# Nanobody mutations against a CheW-like domain-containing protein

A leucine in a short helical stretch anchors this site on the target, a bacterial CheW-like domain-containing protein. The starting nanobody meets both its side chain and its backbone.

Target sequence: MAQSAETKANKKTLELATFYVGEALCGMDILKIQEINKLLEMTEVPQAPEYVKGILNLRGQIVTVIDLGRKLDLSPTQVSGTSRNIIVNSTDEYIGLLVDRISDVERADWDKIEHAPANIGGIQGKFFEGVFKSKDHLIGILNAEEVLKGES

Starting nanobody: QVQLVESGGGSAQPGGSLRLSCAVSGSGIIIKVMGWFRQAPGKQRELVARISRILDYTNYADSVKGRFTISRDNGWNTVYLQSNSLKPEDSAVYYCNVIVSFPEDPDNYDYWGQGTQVTVSS

This is the structural model for those sequences.
């Protein structure tokens, strides 16, 4: 019977959930994602920063939803039938990232992930921890810490 | 605590099939990934197959692609490995592995079964 927990492993590949924010194809390690859902009815939060779309209740947990388009200084995410929330843990709370649509999972070898340039498609490079070219697509791997960071 | 119960191992002839099962239980867990690893004597443990809750994404070792199929029940409580066209080199102890998280904990935790022997005669 297994009784141990192991929170880290050395990996030569990264499995990225990919998704669109406007025309930008972004990715995130699937192990950072708790779930992807389409719960788009939210309660507005008065006086929250503009990038806060609202809050929703996910099985008794309050989830703050961030408009990822606004967070990345792009056009606001337009809510549609393809819109999704990517739910991640952020230090004792769940945060939702509202995106325009989900794409595929991509496998990226760590040694083929390149340094992010200062600007990618109108998005500041600080929001990416790297870039990965997959076939004919460039994927910006989000820096989750920077994306979830509050402004001060 | 998280508990893993493996079953379905045993002996097979070359070309035969076995279906492995792993039942996962635990209070308050969110299962993110389930899968199978194997270890033959004198070798390192290697990935066989895994399935992620995100998009039901599957990943297989090259050595088993087209022969093994990973699947899960709708409740994400049981993972299966349908192992077809078995070869003597598939003989190993097969370990169920799950990656879980707990509510409001940003870390992921690996749990392992005790292993089940698969033996394919030469």
């Amino acid at each position: 019977m297994a009784q141990s927990a192991e929170t880290k492993a050395n990996k030569k590949t990264l499995e990225l959930a990919t998704f669109y924010v406007g025309e930008a194809l972004c990715g995130m390690d699937i192990l950072k994602i708790q779930e992807i859902n389409k719960l788009l009815e939210m309660t507005e939060v008065p006086q929250a920063p503009e990038y806060v779309k609202g809050i929703l209740n996910l099985r008794g947990q309050i989830v703050t939803v961030i408009d990822l388009g606004r967070k990345l200084d792009l056009s606001p995410t337009q809510v549609s039938g393809t819109s999704r929330n990517i739910i991640v843990n952020s230090t004792d709370e769940y945060i939702g990232l509202l995106v325009d649509r989900i794409s595929d999972v991509e496998r990226a070898d760590w040694d083929k992930i390149e340094h992010a340039p200062a600007n990618i498609g109108g998005i500041q490079g600080k929001f990416f921890e790297g870039v990965f070219k997959s076939k004919d697509h460039l994927i910006g791997i989000l820096n989750a810490e920077e994306v979830l960071k509050g402004e001060s | 605590q998280v508990q893993l119960v493996e079953s379905g191992g045993g002996s097979a002839q070359p070309g035969g099939s076995l279906r492995l099962s792993c039942a996962v239980s635990g209070s308050g867990i969110i299962i993110k990934v389930m899968g199978w690893f194997r270890q033959a004597p004198g070798k390192q443990r290697e990935l066989v197959a895994r399935i992620s809750r995100i998009l039901d994404y599957t990943n297989y070792a090259d050595s088993v692609k087209g022969r093994f199929t990973i699947s899960r029940d709708n409740g994400w409580n049981t993972v299966y490995l349908q192992s077809n066209s078995l070869k003597p080199e598939d003989s190993a102890v097969y370990y169920c592995n799950v990656i879980v998280s707990f509510p409001e904990d940003p870390d992921n935790y690996d749990y392992w079964g005790q292993g089940t022997q698969v033996t394919v005669s030469s």

All structures and outcomes here are model predictions, untested at the bench. Numbering is sequential along each chain, with no antibody scheme applied. Mutations are always in the binder, and each mutant is built on and compared with the baseline, the best design so far.

The leucine is target L31. Binder I99 lies against it, while binder K32 and N108 hydrogen-bond to its backbone. CDR2 covers a strand surface including target E15, I102, V105 and R107, and CDR3 reaches target N89 and D92.

## S101D, D107T, Y109N, Y111F

Against the starting design, this CDR3 mutant is at a large predicted disadvantage. Binder S101 and Y111 only graze target Q34 and Q3 respectively, and the other two positions have no lasting contact. The mutant finds no reliable pose, so the contacts cannot explain the loss.

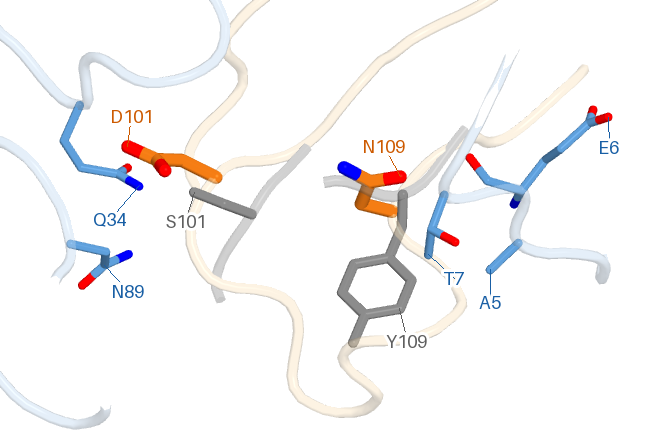
S101D and Y109N overlaid on the earlier pose near target A5, E6, Q34 and N89, with old side chains gray, new ones orange and target residues blue. These views use one predicted model apiece and draw its polar contacts as dashes; some don't hold up in repeat predictions, and the text doesn't count them.

## I30R, N59W

I30R with N59W is predicted to improve binding, and becomes the baseline. In CDR1, a light touch on target Q34 and Y94 becomes an arginine hydrogen bond to the Q34 backbone. In CDR2, W59 gives up asparagine's hydrogen bonds to target E15 and R107 and rests against R107, plausibly because a broad aromatic ring suits a flat, charged guanidinium group. Binder R50 now meets target E15, while binder D105 loses its backbone bond to target N89.

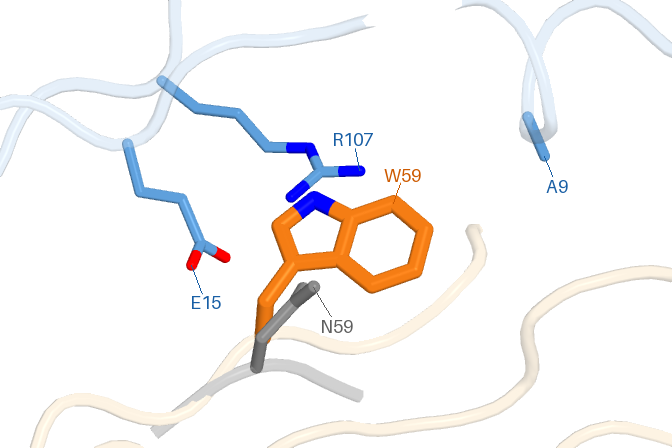
N59W beside target E15 and R107.

## S52G, D110E

Predicted affinity improves after S52G and D110E, and both are carried forward. G52 in CDR2 loses serine's faint contact with target I30. In CDR3, the longer E110 brushes target S4, A5 and E6, where aspartate has no steady partner. Binder Y57 also gains a hydrogen bond to target E15, so the benefit may be partly indirect.

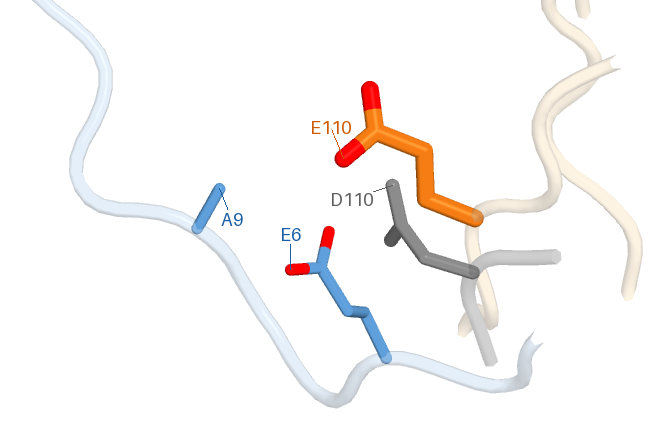
D110E near target E6 and A9.

## D56S, E110D

Following D56S and E110D, the modelled complex is much less stable. CDR2 position 56 has no steady contact with either side chain. D110 skims the target between A5 and N10, slightly further along the chain than glutamate does. Such light contacts do not account for so large a loss.

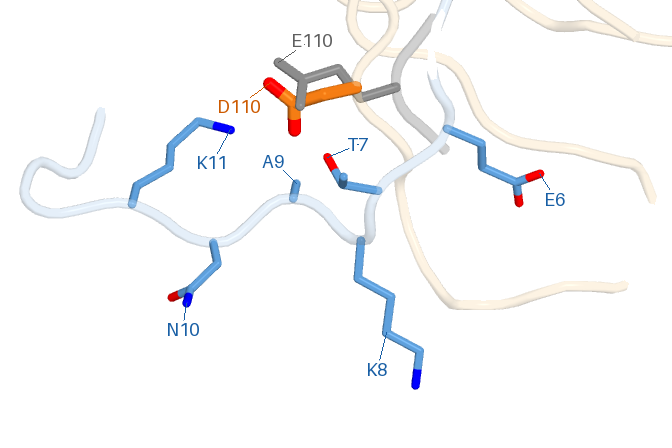
E110D beside the target segment from E6 to K11.

## G28N, E104F

The predicted interaction is essentially unaffected by G28N and E104F, so the baseline stays. CDR1 position 28 remains out of contact. In CDR3, glutamate's slight touch on target N89 gives way to a phenylalanine lying against target D92, E93 and Y94. Other contacts appear, including a salt bridge from binder D107 to target K8, but binder Y57 loses its hydrogen bond to target E15, which may offset them.

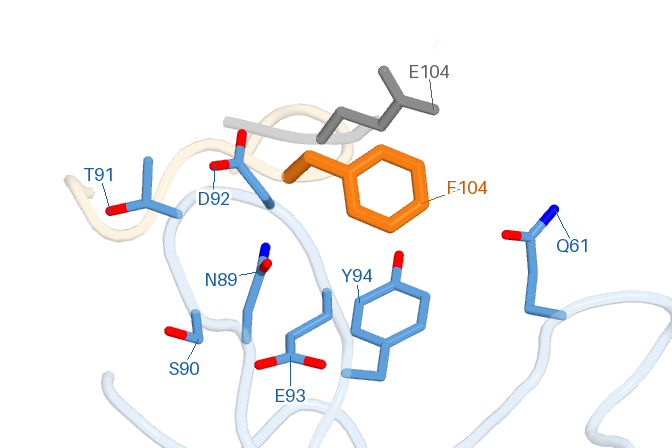
E104F beside target N89, D92, E93 and Y94.

## K32V, R50D, L55Y, Y111M

This mutant, set against the baseline, is a far weaker predicted binder. Valine cannot supply the side-chain hydrogen bond from binder K32 to the target L31 backbone. R50D swaps a salt bridge with target E15 for one with target R107, placing like charges together at E15, and binder Y57 loses its hold on E15. Y55 spreads further than leucine, reaching target A17, T18 and I36, and M111 moves from target A5 to E6. The lost polar contacts probably outweigh the extra packing.

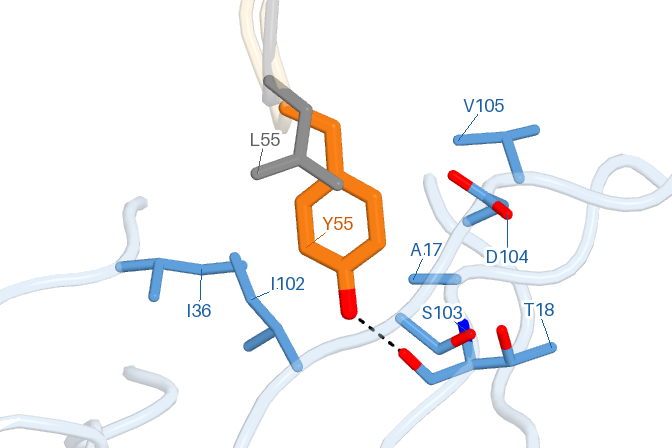
L55Y among target A17, T18, I36, I102 and V105.

## E104F, D105E

E104F with D105E versus the baseline is roughly a tie in predicted binding, and neither is adopted here. F104 lies against target Q61, D92, E93 and Y94. E105 turns a faint contact with target N89 into a hydrogen bond through its own backbone, something aspartate also manages in the starting design. Again the bond between binder Y57 and target E15 disappears.

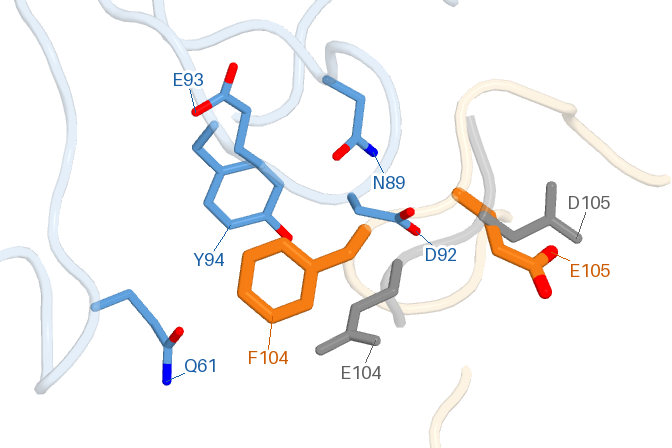
E104F and D105E with target Q61, N89 and Y94.

## S101Y, N108Q

S101Y with N108Q sharply weakens predicted binding, leaving no dependable pose. In the baseline, binder S101 just reaches target Q34 and binder N108 hydrogen-bonds to the target L31 backbone. Glutamine's extra carbon could misplace the amide, or tyrosine could crowd CDR3; the pair does not distinguish these possibilities.

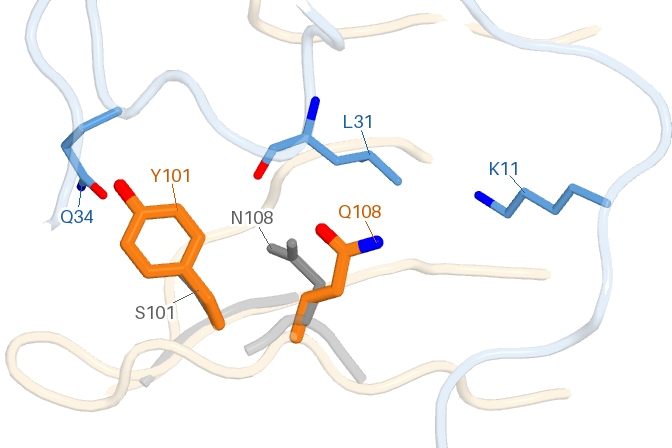
N108Q and S101Y overlaid on the earlier pose, with target K11, L31 and Q34.

## K32S, I54D, Y57K, E110I

Computed affinity is greatly reduced after these mutations. Binder K32 loses target L31, binder I54 loses target I30, I33 and E35, and binder Y57 loses target E15, I30 and V105. None of their replacements finds a steady partner, and aspartate is a poor chemical match for an isoleucine patch. The nanobody adopts a different pose, with I110 against target I30 and I36.

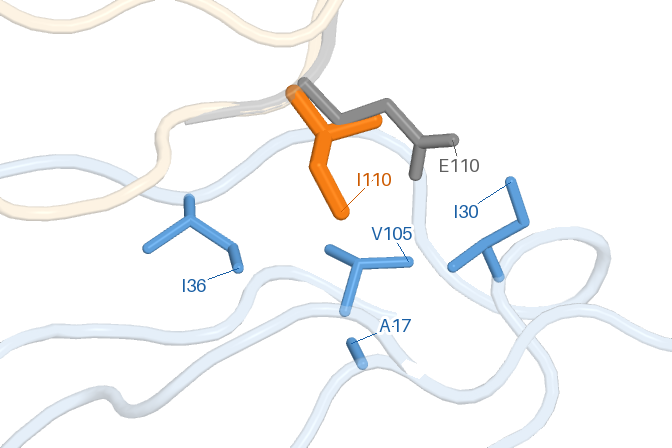
E110I with the old binder overlaid on the new pose, near target A17, I30, I36 and V105.

## R30I, D56S

Following R30I and D56S, the complex is predicted to be about equally stable, and the baseline keeps R30 and D56. Isoleucine trades the hydrogen bond to the target Q34 backbone for a light touch, and S56 stays out of contact. That bond therefore looks dispensable, hinting that N59W matters more in the earlier pair. With D56S tolerated here, E110D becomes the likelier cause of the loss seen when those two are combined.

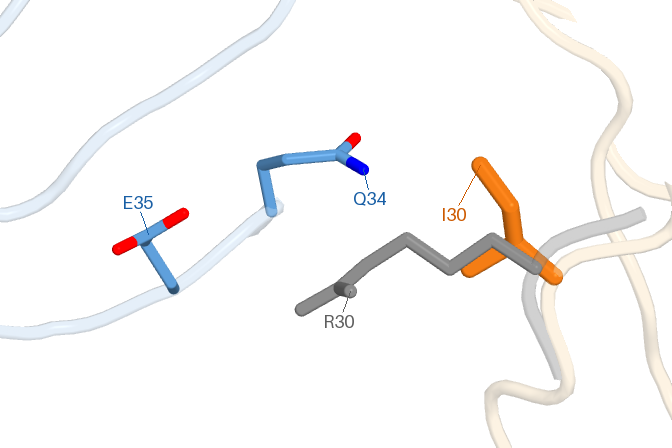
R30I beside target Q34 and E35.

## L55I, Y111N

The modelled interaction suffers badly with L55I and Y111N. I55 keeps target I102 and V105 and adds A17 and I36, but leaves D104. N111 loses tyrosine's packing on target A5, and binder Y57 no longer lies against target E15. Isoleucine's branch near the backbone may disturb CDR2, though losing the aromatic ring at 111 could equally be responsible.

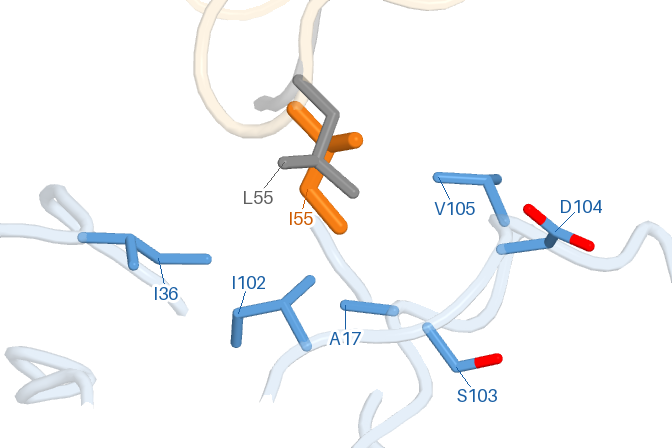
L55I among target A17, I36, I102, D104 and V105.

## R50S, Y111R

Compared with the baseline, the R50S, Y111R mutant is expected to be a much weaker binder. Serine loses arginine's salt bridge to target E15, and binder Y57's hydrogen bond to E15 goes too. R111 leaves target A5 and hydrogen-bonds to target Q3. Neither that bond nor removing the positive charge near target R107 appears to compensate.

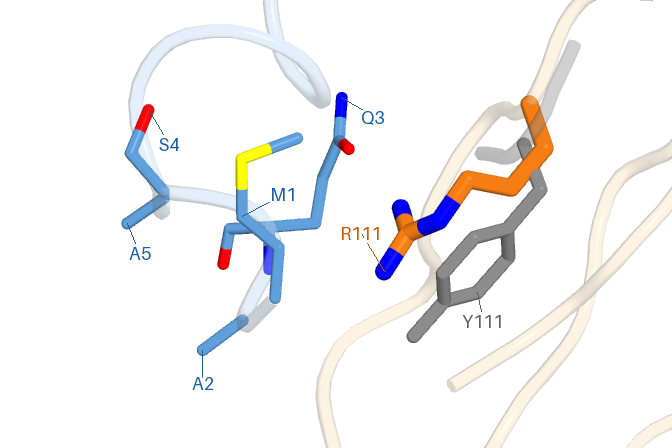
Y111R beside the target's N-terminus, M1 to A5.

## P106H, N108L

Between this CDR3 mutant and the baseline, the predicted advantage goes to the baseline. H106 hydrogen-bonds to target N89, which proline only grazes. L108 packs against target K8 and L31, but lacks the amide that bonds to the L31 backbone. The pose shifts, separating binder L55 from target V105 and breaking binder R30's bond to target Q34. Hydrophobic contact may be an incomplete substitute for a bond that fixes the loop's position.

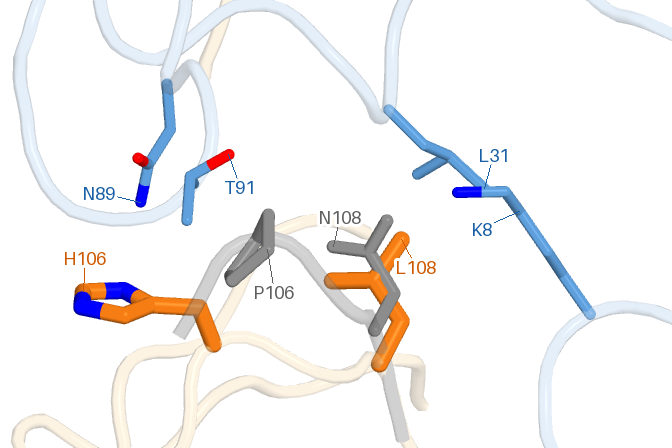
N108L and P106H with target K8, L31, N89 and T91.

## W59N, E104G, N108D, E110D

These mutations together weaken predicted binding severely. N59 still touches target R107 and hydrogen-bonds to target E15, but binder R50 and Y57 lose contacts with E15. G104 loses a faint contact with target N89. D108, whose charged side chain cannot donate a hydrogen bond, only brushes target L31. D110 pairs backbone to backbone with target T7, apparently too little to make up the difference.

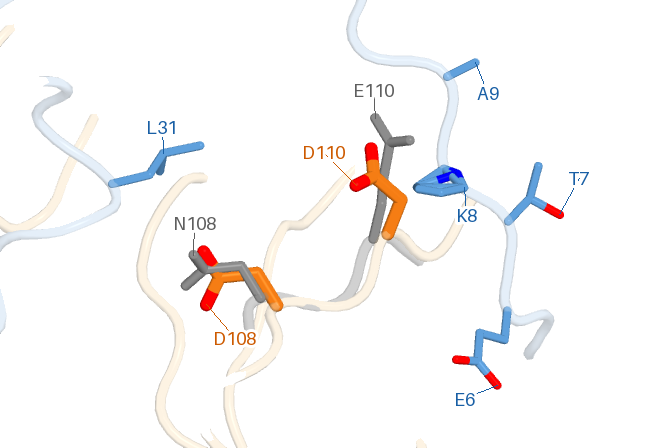
E110D and N108D with target T7, K8 and L31.

## L55F, N108E

Predicted affinity falls steeply after L55F and N108E, and no pose is trustworthy. In the baseline, binder L55 sits on target I102, D104 and V105, and binder N108 bonds to the target L31 backbone. Glutamate cannot serve as a donor there, and phenylalanine may fit the strand surface poorly, but their effects are not separable.

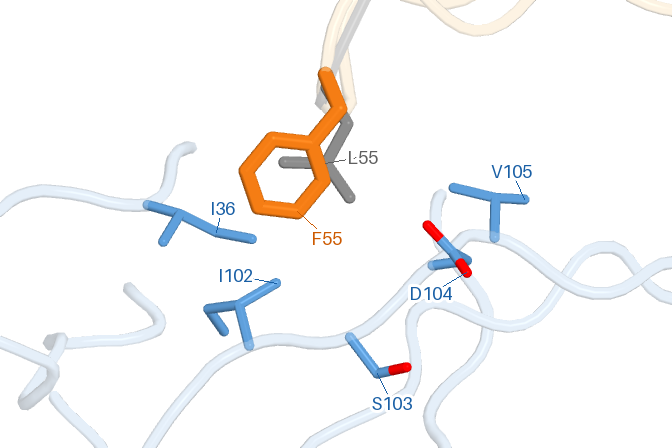
L55F overlaid on the earlier pose, with target I36, I102, D104 and V105.

## T58I, S101D, E104F, D105E

Following these mutations, the computed complex is more stable, and all four enter the baseline. F104 packs against target Q61 and Y94, a reasonable setting for an aromatic ring, and the E105 backbone bonds to target N89. That pair only ties on its own, so T58I, S101D or both seem necessary. Yet I58 in CDR2 makes no steady contact, and D101 touches target Q34 as lightly as serine does. This time binder Y57 keeps its bond to target E15, which may let the CDR3 gains count.

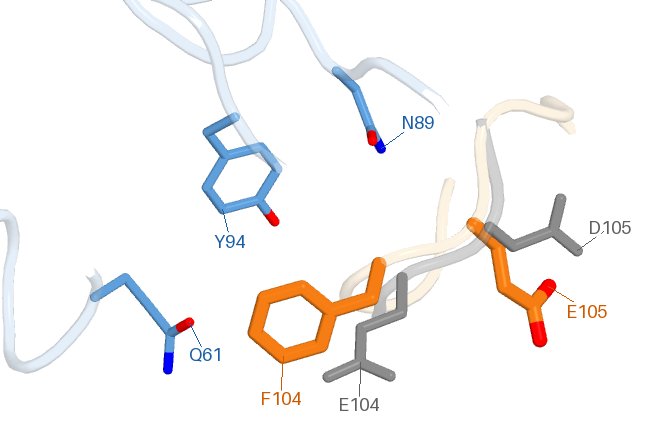
E104F and D105E beside target Q61, N89 and Y94.

## Y57H, D101V, F104L, Y109F

The predicted interaction suffers heavily in this mutant. H57 retains target V105 but loses tyrosine's hydrogen bonds and packing at target E15 and R107, probably for lack of reach. L104 only skims target Q61 and Y94, where phenylalanine sits firmly. V101 still grazes target Q34, and F109 exchanges a faint touch on target A5 for packing on S4. The losses at 57 and 104 are the most plausible causes.

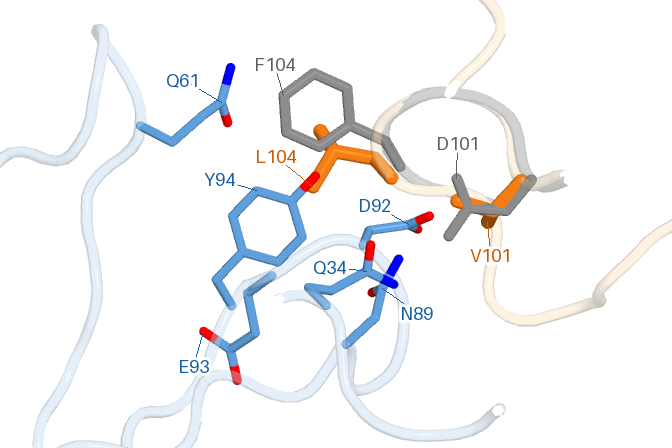
F104L and D101V with target Q34, Q61, N89 and Y94.

## K32S, V33P, P103L, Y109W

This mutant is a far weaker predicted binder than the baseline, with no credible pose. Serine is probably too short to reproduce binder K32's bonds to the backbone of target L31 and I33. The other positions make only slight baseline contacts: V33 with target I30 and L31, P103 with target Y94, and Y109 with target A5. Adding one proline and removing another could also reshape CDR1 and CDR3.

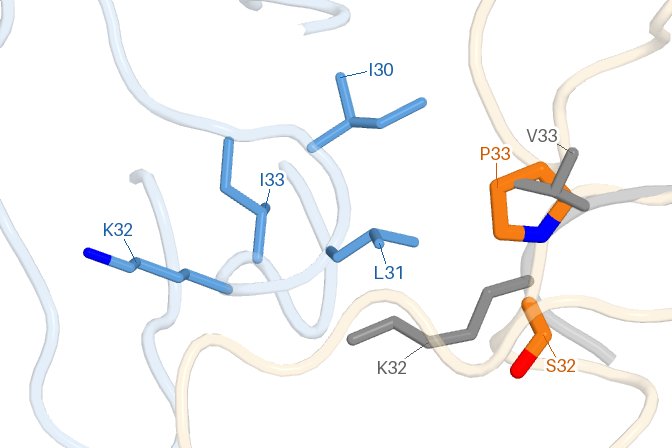
K32S and V33P overlaid on the earlier pose, beside target I30 to I33.

## The final design

The best design carries I30R, S52G, T58I, N59W, S101D, E104F, D105E and D110E. It is predicted to bind far better than the start, with a confidently modelled interface.

Final sequence: QVQLVESGGGSAQPGGSLRLSCAVSGSGIRIKVMGWFRQAPGKQRELVARIGRILDYIWYADSVKGRFTISRDNGWNTVYLQSNSLKPEDSAVYYCNVIVDFPFEPDNYEYWGQGTQVTVSS

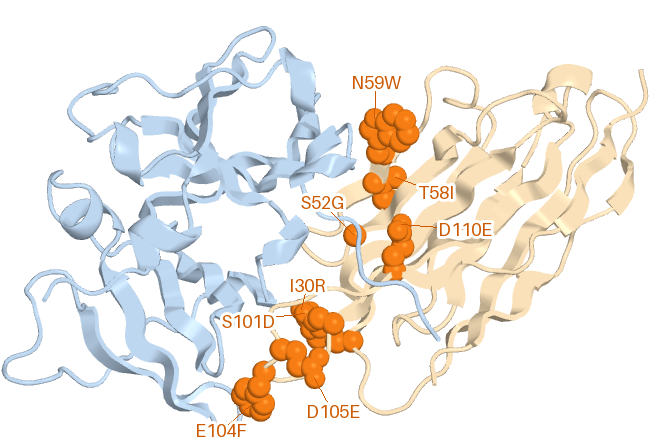
The whole final complex, with the target pale blue, the binder pale orange and side chains that differ from the start as orange spheres.

## What the target wants from a binder

Around target L31, the predictions favor backbone hydrogen bonds from binder K32 and N108, with binder I99 covering the leucine. On the strands, they favor hydrophobic I54 against target I30 and I33, and L55 against target I36, I102 and V105. Target E15 and R107 are best served by a binder arginine at 50 for the salt bridge, a tyrosine at 57 that bonds to both, and a tryptophan at 59 against R107.

In CDR3, the predictions favor F104 against target Q61 and Y94, but only alongside T58I, S101D and D105E. They also favor keeping E110 and Y111 near the target's N-terminus. Binder positions 28, 30 and 56 look more tolerant.

The changes to avoid are shortening binder K32 or Y57, removing R50's positive charge, and replacing N108, L55 or Y111. Every mutant containing one of these is predicted to bind worse, although each carries other mutations too, so no single position is proven essential. Extra contacts at the edge of the site do not appear to repay losses at target L31 or E15.